Designing a minibinder against a PIN domain-containing protein

The target is a PIN domain-containing protein from Burkholderiales.

Target sequence: MTSPLLRPALCVLDTQVLLDWALFDDPRVRPWAEAIQRGSVRWIYCAAMQVEALRVVHYPALARRFDPQASADKLADCFARWGQCCATPPTQHCLVCADPDDQMFLDLALAQHAANLLSRDRAVLQLARRARPLGLHIGPPESASAPG

Starting binder sequence: QLSADEKERFHQLRRLAWELNNRRLAAAERRFRRRSRRGGSRRRRRRRRRRFRRRAKERYYELLILVEDLLELLQ

Computed backbone of the complex, before any changes:
Amino acid sequence: MTSPLLRPALCVLDTQVLLDWALFDDPRVRPWAEAIQRGSVRWIYCAAMQVEALRVVHYPALARRFDPQASADKLADCFARWGQCCATPPTQHCLVCADPDDQMFLDLALAQHAANLLSRDRAVLQLARRARPLGLHIGPPESASAPG
Amino acid sequence: QLSADEKERFHQLRRLAWELNNRRLAAAERRFRRRSRRGGSRRRRRRRRRRFRRRAKERYYELLILVEDLLELLQ
């Protein structure tokens, strides 16, 4: 439990995990979503992550299932209410992602000393072992208990 | 409202879609790398790899939505 004198640990969500929360209401993300909403953990992001999320909701498959404007509005509300926007992080050479589009998640998590980076993406998950000595847990939402 | 058994089946189908997407991505990436070795600049190859990876992530959402549509039919 976080006392009033302690700051909550930080987490980063990749785009897939964010959409599982914001669009799909995935029960595996729900404990983390609830922890973010009650302030037990602080979800952080940067502007490039917002740009990516808005691009993804226009993918044809998602646009057929969810109206893209409605999705963009839900995401904007989610970022504004529950996220903390951070400055663009410097590139972190100690963890280099095979997918350059995902490097920003690693960069922010390391720059801000986040405890968790939640992802289902193979390119990000491949870095989990190397991230551990840096104090960063990388895994899907169900791989760690959300802070109480 | 989904019952406990329906929630479990939903997660099994999502896991299957994710596993299938990972296998398709791995196979497609090997095929793409073989074609890319034939030529082009490093910058051009990086752009093609980036476009390929973005399309693979889009396919994940296609499979996820198919699984969700099938689960709605079971409710």

All structures and changes in binding described here come from prediction, not from measurement.

Trial 1 makes the replacement F10M in the binder's first helix, and the design ranks about level with the start. Neither version settles into a reliable position on the target, so there are no contacts to compare. The starting design remains the incumbent.

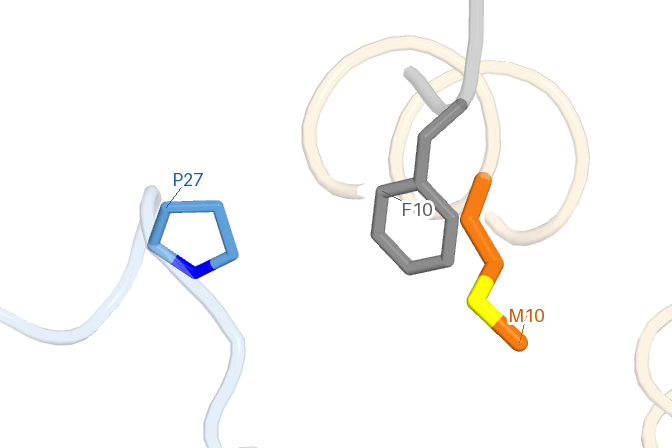
F10M near target P27, with the old side chain in gray, the new one in orange and target residues in blue. Dashes in these pictures mark polar contacts in a single prediction; the text goes by what most predictions agree on, which may be fewer bonds.

Trial 2, E58Q in the second helix, also leaves the ranking essentially unchanged. Removing this negative charge does not resolve how the binder docks, and the replacement is not kept.

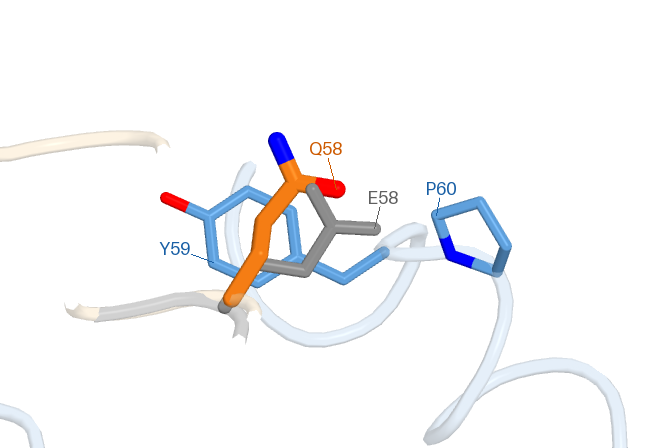
E58Q with target Y59 and P60.

In trial 3, L64K in the second helix is predicted to bind better. Where the leucine version has no dependable placement, the lysine forms salt bridges with target D20 and D26 and lies against target F24. Lysine plausibly suits this spot because its hydrocarbon stem can rest on the aromatic ring while its charged tip reaches the acids. This design becomes the incumbent.

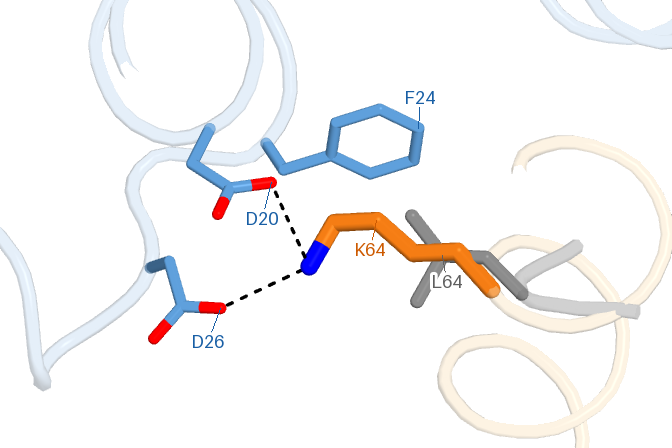
L64K with target D20, F24 and D26.

Trial 4 tries K64N at the same position, and the design ranks lower. Asparagine is short and neutral, so it cannot reproduce the salt bridges to target D20 and D26, and the docking becomes uncertain again. Polarity alone appears insufficient, and K64 stays.

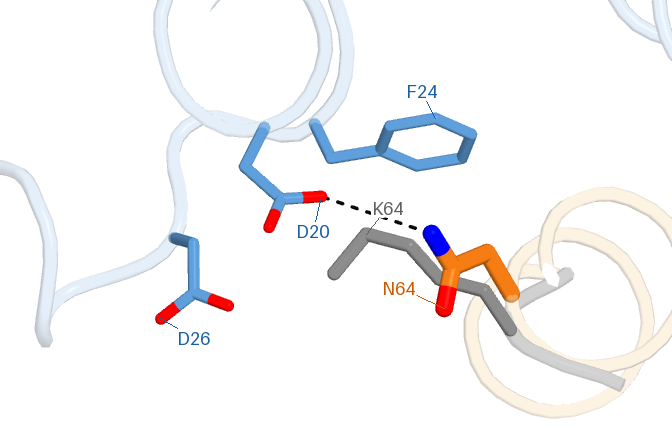
K64N with target D20, F24 and D26.

Trial 5, E58L, gives a predicted loss. Glutamate and leucine both lie against target Y59, and binder Y60 even gains a hydrogen bond to target D20. These contacts do not explain the decline. The incumbent keeps E58.

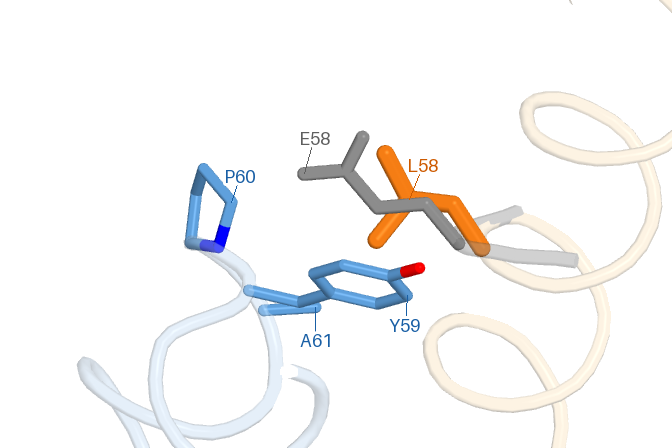
E58L with target Y59, P60 and A61.

With K64V in trial 6, the design is predicted to bind worse. Valine still touches target F24 but cannot pair with D20 or D26. Elsewhere, binder Y61 loses contact with target Q16, while binder E8 gains a salt bridge to target R28 and binder H11 meets target D26 and P27. These additions apparently do not make up for the lysine's charge, and the replacement is dropped.

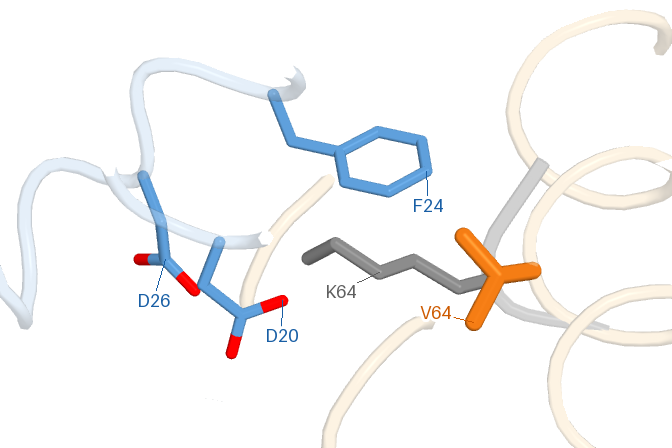
K64V with target D20, F24 and D26.

Trial 7 brings Y61I to the second helix, with no clear predicted change. The tyrosine spreads across target Q16, L19, V56, Y59 and L62, whereas the smaller isoleucine reaches only Y59 and L62. The hydrophobic contact that remains may be enough, so a broader footprint need not mean a higher rank. Y61 is retained.

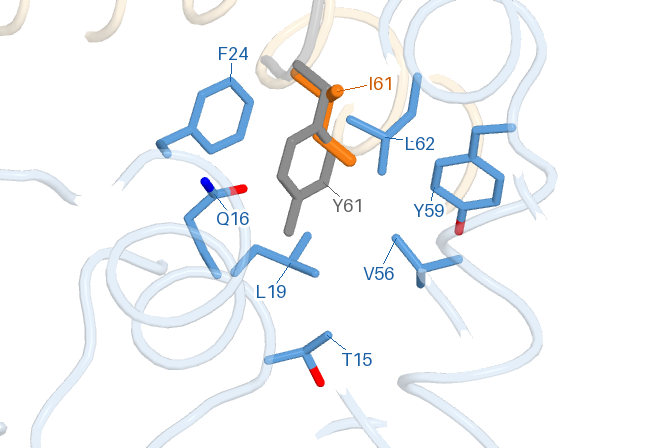
Y61I with target T15, Q16, L19, F24, V56, Y59 and L62.

In trial 8, K57E in the second helix ranks lower. The lysine forms salt bridges with an acidic cluster on the target, made of D99, D102 and D121. With glutamate, the binder no longer has a reliable docked position, probably because the charge reversal turns attraction into repulsion. The incumbent stands.

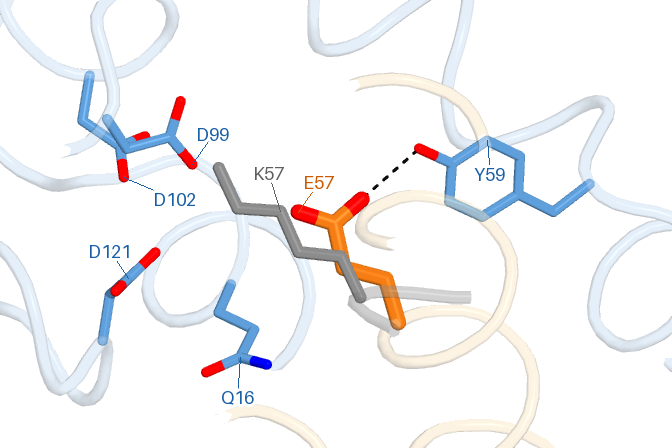
K57E with target Q16, Y59, D99, D102 and D121.

Trial 9, K64R, ranks about the same as the incumbent. Arginine preserves the salt bridges to target D20 and D26 and the contact with F24, though it also comes near the positive charge of target R28. This suggests that either long, basic side chain can serve here. The lysine is carried forward.

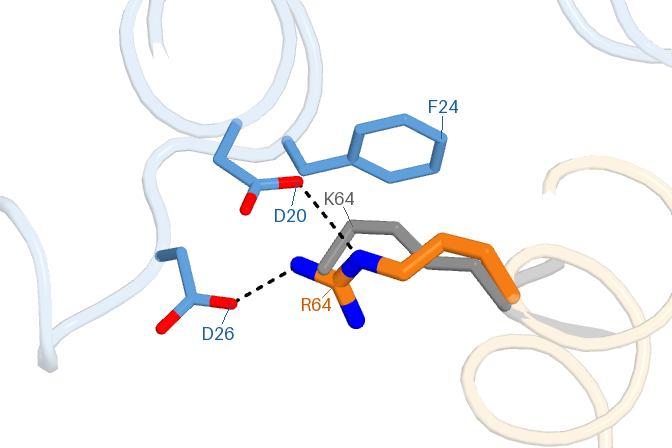
K64R with target D20, F24 and D26.

Trial 10 makes the replacement R53Y in the second helix, for a large predicted gain. The arginine rests against target D99 without forming a salt bridge, and the tyrosine covers both A98 and D99. A flat, less flexible ring may fit this target loop better. The first helix also gains contacts, with binder R14 meeting target R28, binder W18 meeting target L125 and binder L25 meeting target R122, while binder E62 leaves target A61. Part of the benefit may therefore come from better seating of the whole binder. This design, carrying Y53 and K64, is the new incumbent.

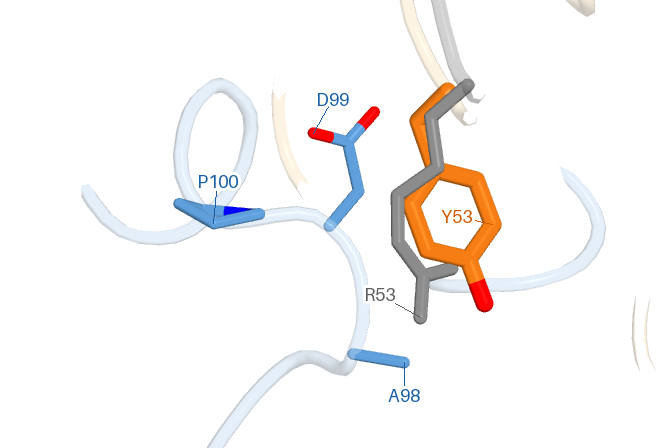
R53Y with target A98, D99 and P100.

Trial 11, A17L in the first helix, is predicted to bind worse. Neither side chain makes lasting contact with the target. However, binder R14 loses its salt bridge to target D26, and contact with target R122 passes from binder L25 to binder A26. The extra bulk may shift the helix, an indirect effect that would explain the loss. A17 stays.

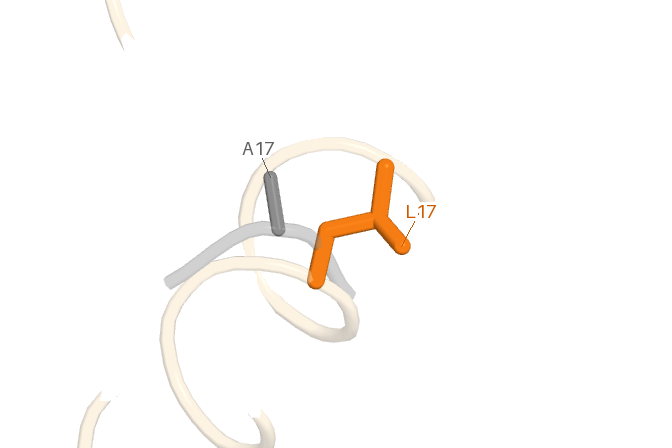
K64D in trial 12 is discussed separately from this view of A17L.

In trial 12, K64D produces a large predicted loss. Aspartate keeps the contact with target F24, but gives up the salt bridges and places a negative charge by target D20 and D26. The first helix rearranges too: binder R14 moves from target R28 toward D20 and F24, and binder W18 loses target L125. Repulsion between the acids likely adds to the cost of removing the lysine, and the replacement is rejected.

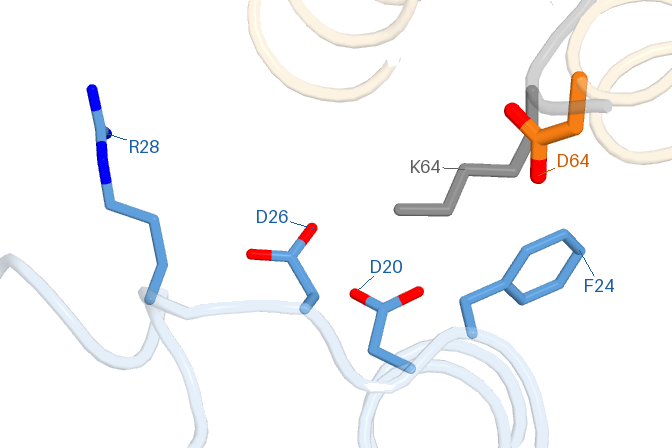
K64D with target D20, F24, D26 and R28.

Trial 13 tests K57Q, which ranks lower. Glutamine lies against target Y59 and hydrogen bonds to it, but the salt bridges to target D99, D102 and D121 are gone. Binder R14 also loses its contacts with target D26 and R28, and binder W18 its hydrogen bond to the backbone of target R120. Since both glutamine and glutamate fall short, the acidic cluster seems to need a positive partner. K57 is kept.

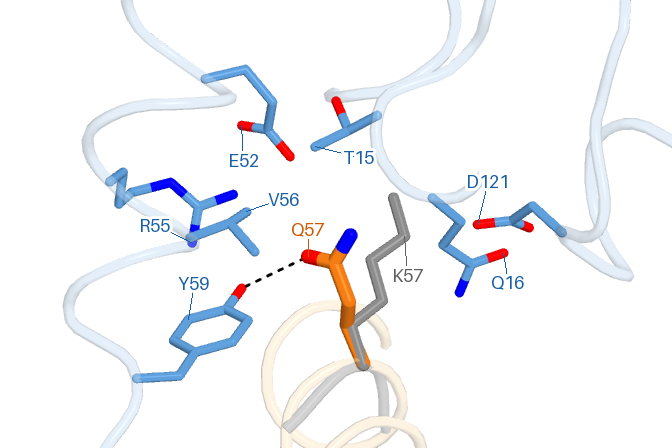
K57Q with target T15, Q16, E52, R55, V56, Y59 and D121.

Trial 14 applies E58Q to the current incumbent, and the ranking holds roughly steady. Glutamine rests against target Y59 just as glutamate does. Taken with the loss for leucine, this hints that a polar side chain suits the position whether or not it is charged. The incumbent is unchanged.

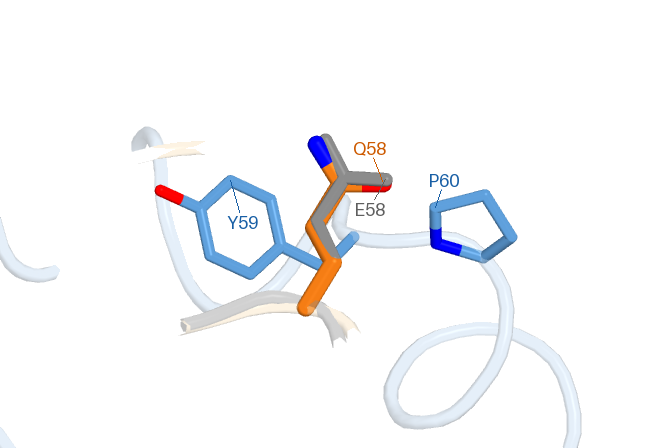
E58Q with target Y59 and P60.

For E68L in trial 15, the result is a predicted loss. The glutamate, in the second helix, touches target F24 and sits close to the like charge of target D26. Leucine removes that pairing, keeps F24 and adds contact with target R65, which looks favorable locally. Yet binder R14 lets go of target D26 and R28, and binder W18 loses its hydrogen bond to the target R120 backbone. Those more distant losses may outweigh the local relief. E68 stays.

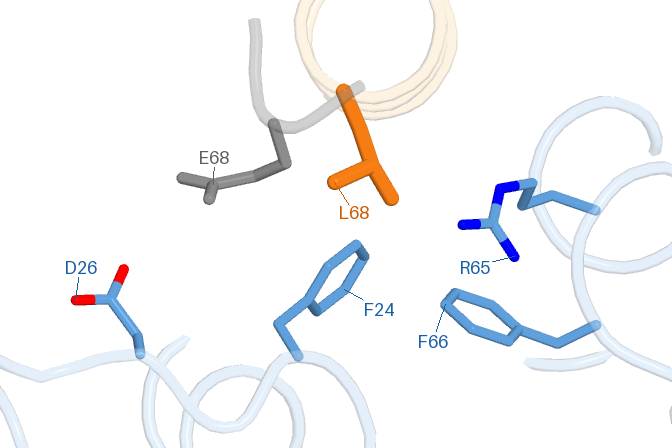
E68L with target F24, D26, R65 and F66.

Trial 16, R46H in the second helix, makes no appreciable predicted difference. Both side chains lie against target P100, and binder R49 gives up its packing against target A98 at no evident cost. Arginine's charge seems dispensable here, but with no gain the incumbent stands.

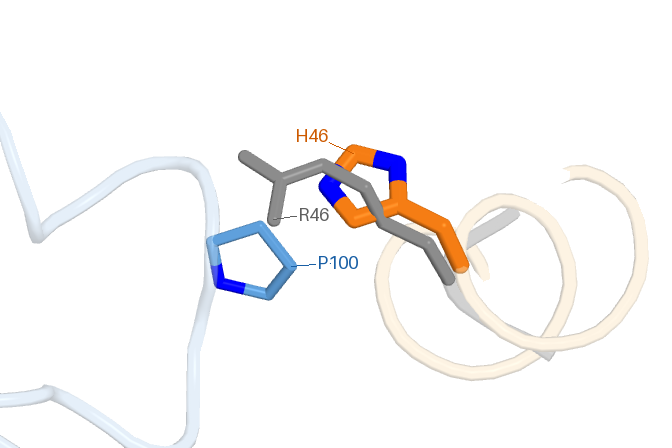
R46H with target P100.

In trial 17, I65Q in the second helix is predicted to bind worse. The isoleucine nestles against target F24, A61, L62 and R65, while glutamine keeps only A61 and R65. Binder Y61 also loses target F24, binder R49 its packing against target A98, and binder R14 its salt bridge to target D26. A polar amide is probably a poor match for the nonpolar surface of F24 and L62, and I65 is retained.

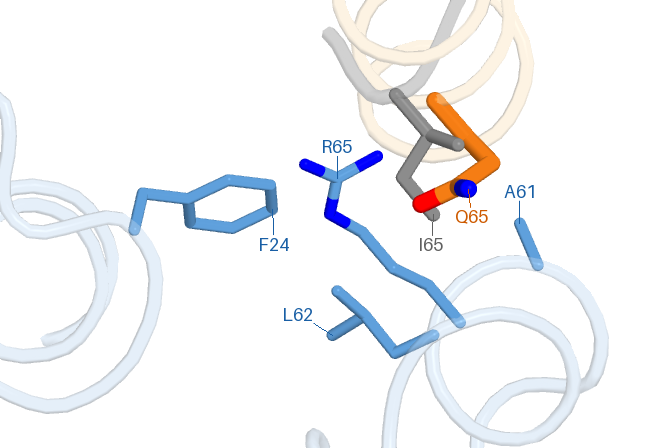
I65Q with target F24, A61, L62 and R65.

The best design overall is the one from trial 10, which combines L64K and R53Y. It ranks far above the start and has a confidently predicted interface.

Final binder sequence: QLSADEKERFHQLRRLAWELNNRRLAAAERRFRRRSRRGGSRRRRRRRRRRFYRRAKERYYELKILVEDLLELLQ

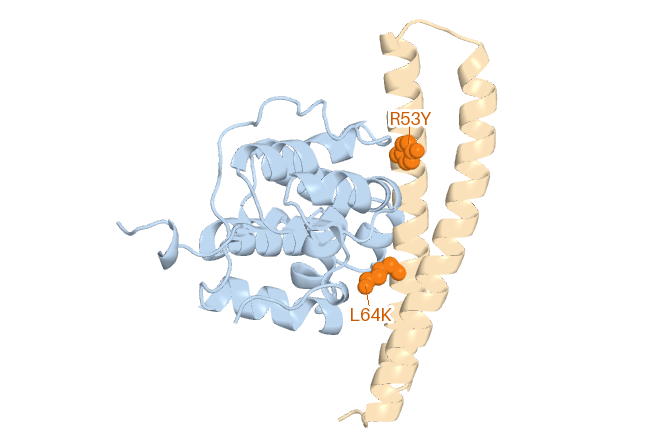
The final complex, with the target in pale blue, the binder in pale orange and the side chains that differ from the start as orange spheres.

For this target, the predictions favor a binder helix that presents positive charges to the acidic patches and nonpolar surface to the hydrophobic ones. Binder position 57 favors lysine, facing target D99, D102 and D121. Position 64 favors lysine or arginine, reaching past target F24 to D20 and D26. Tyrosine at 53 is strongly preferred to arginine against target A98 and D99, and isoleucine at 65 to glutamine against target F24 and L62. There is more latitude at 61 (tyrosine or isoleucine), 58 (glutamate or glutamine) and 46 (arginine or histidine). In the first helix, binder R14 and W18 are not tested directly, but their contacts with target D26 and the R120 backbone go missing in several lower-ranked designs and seem worth preserving. The predictions argue against neutral or acidic replacements at 57 and 64, above all aspartate at 64, and against leucine at 17, 58 or 68, where added hydrophobicity is expected to weaken binding.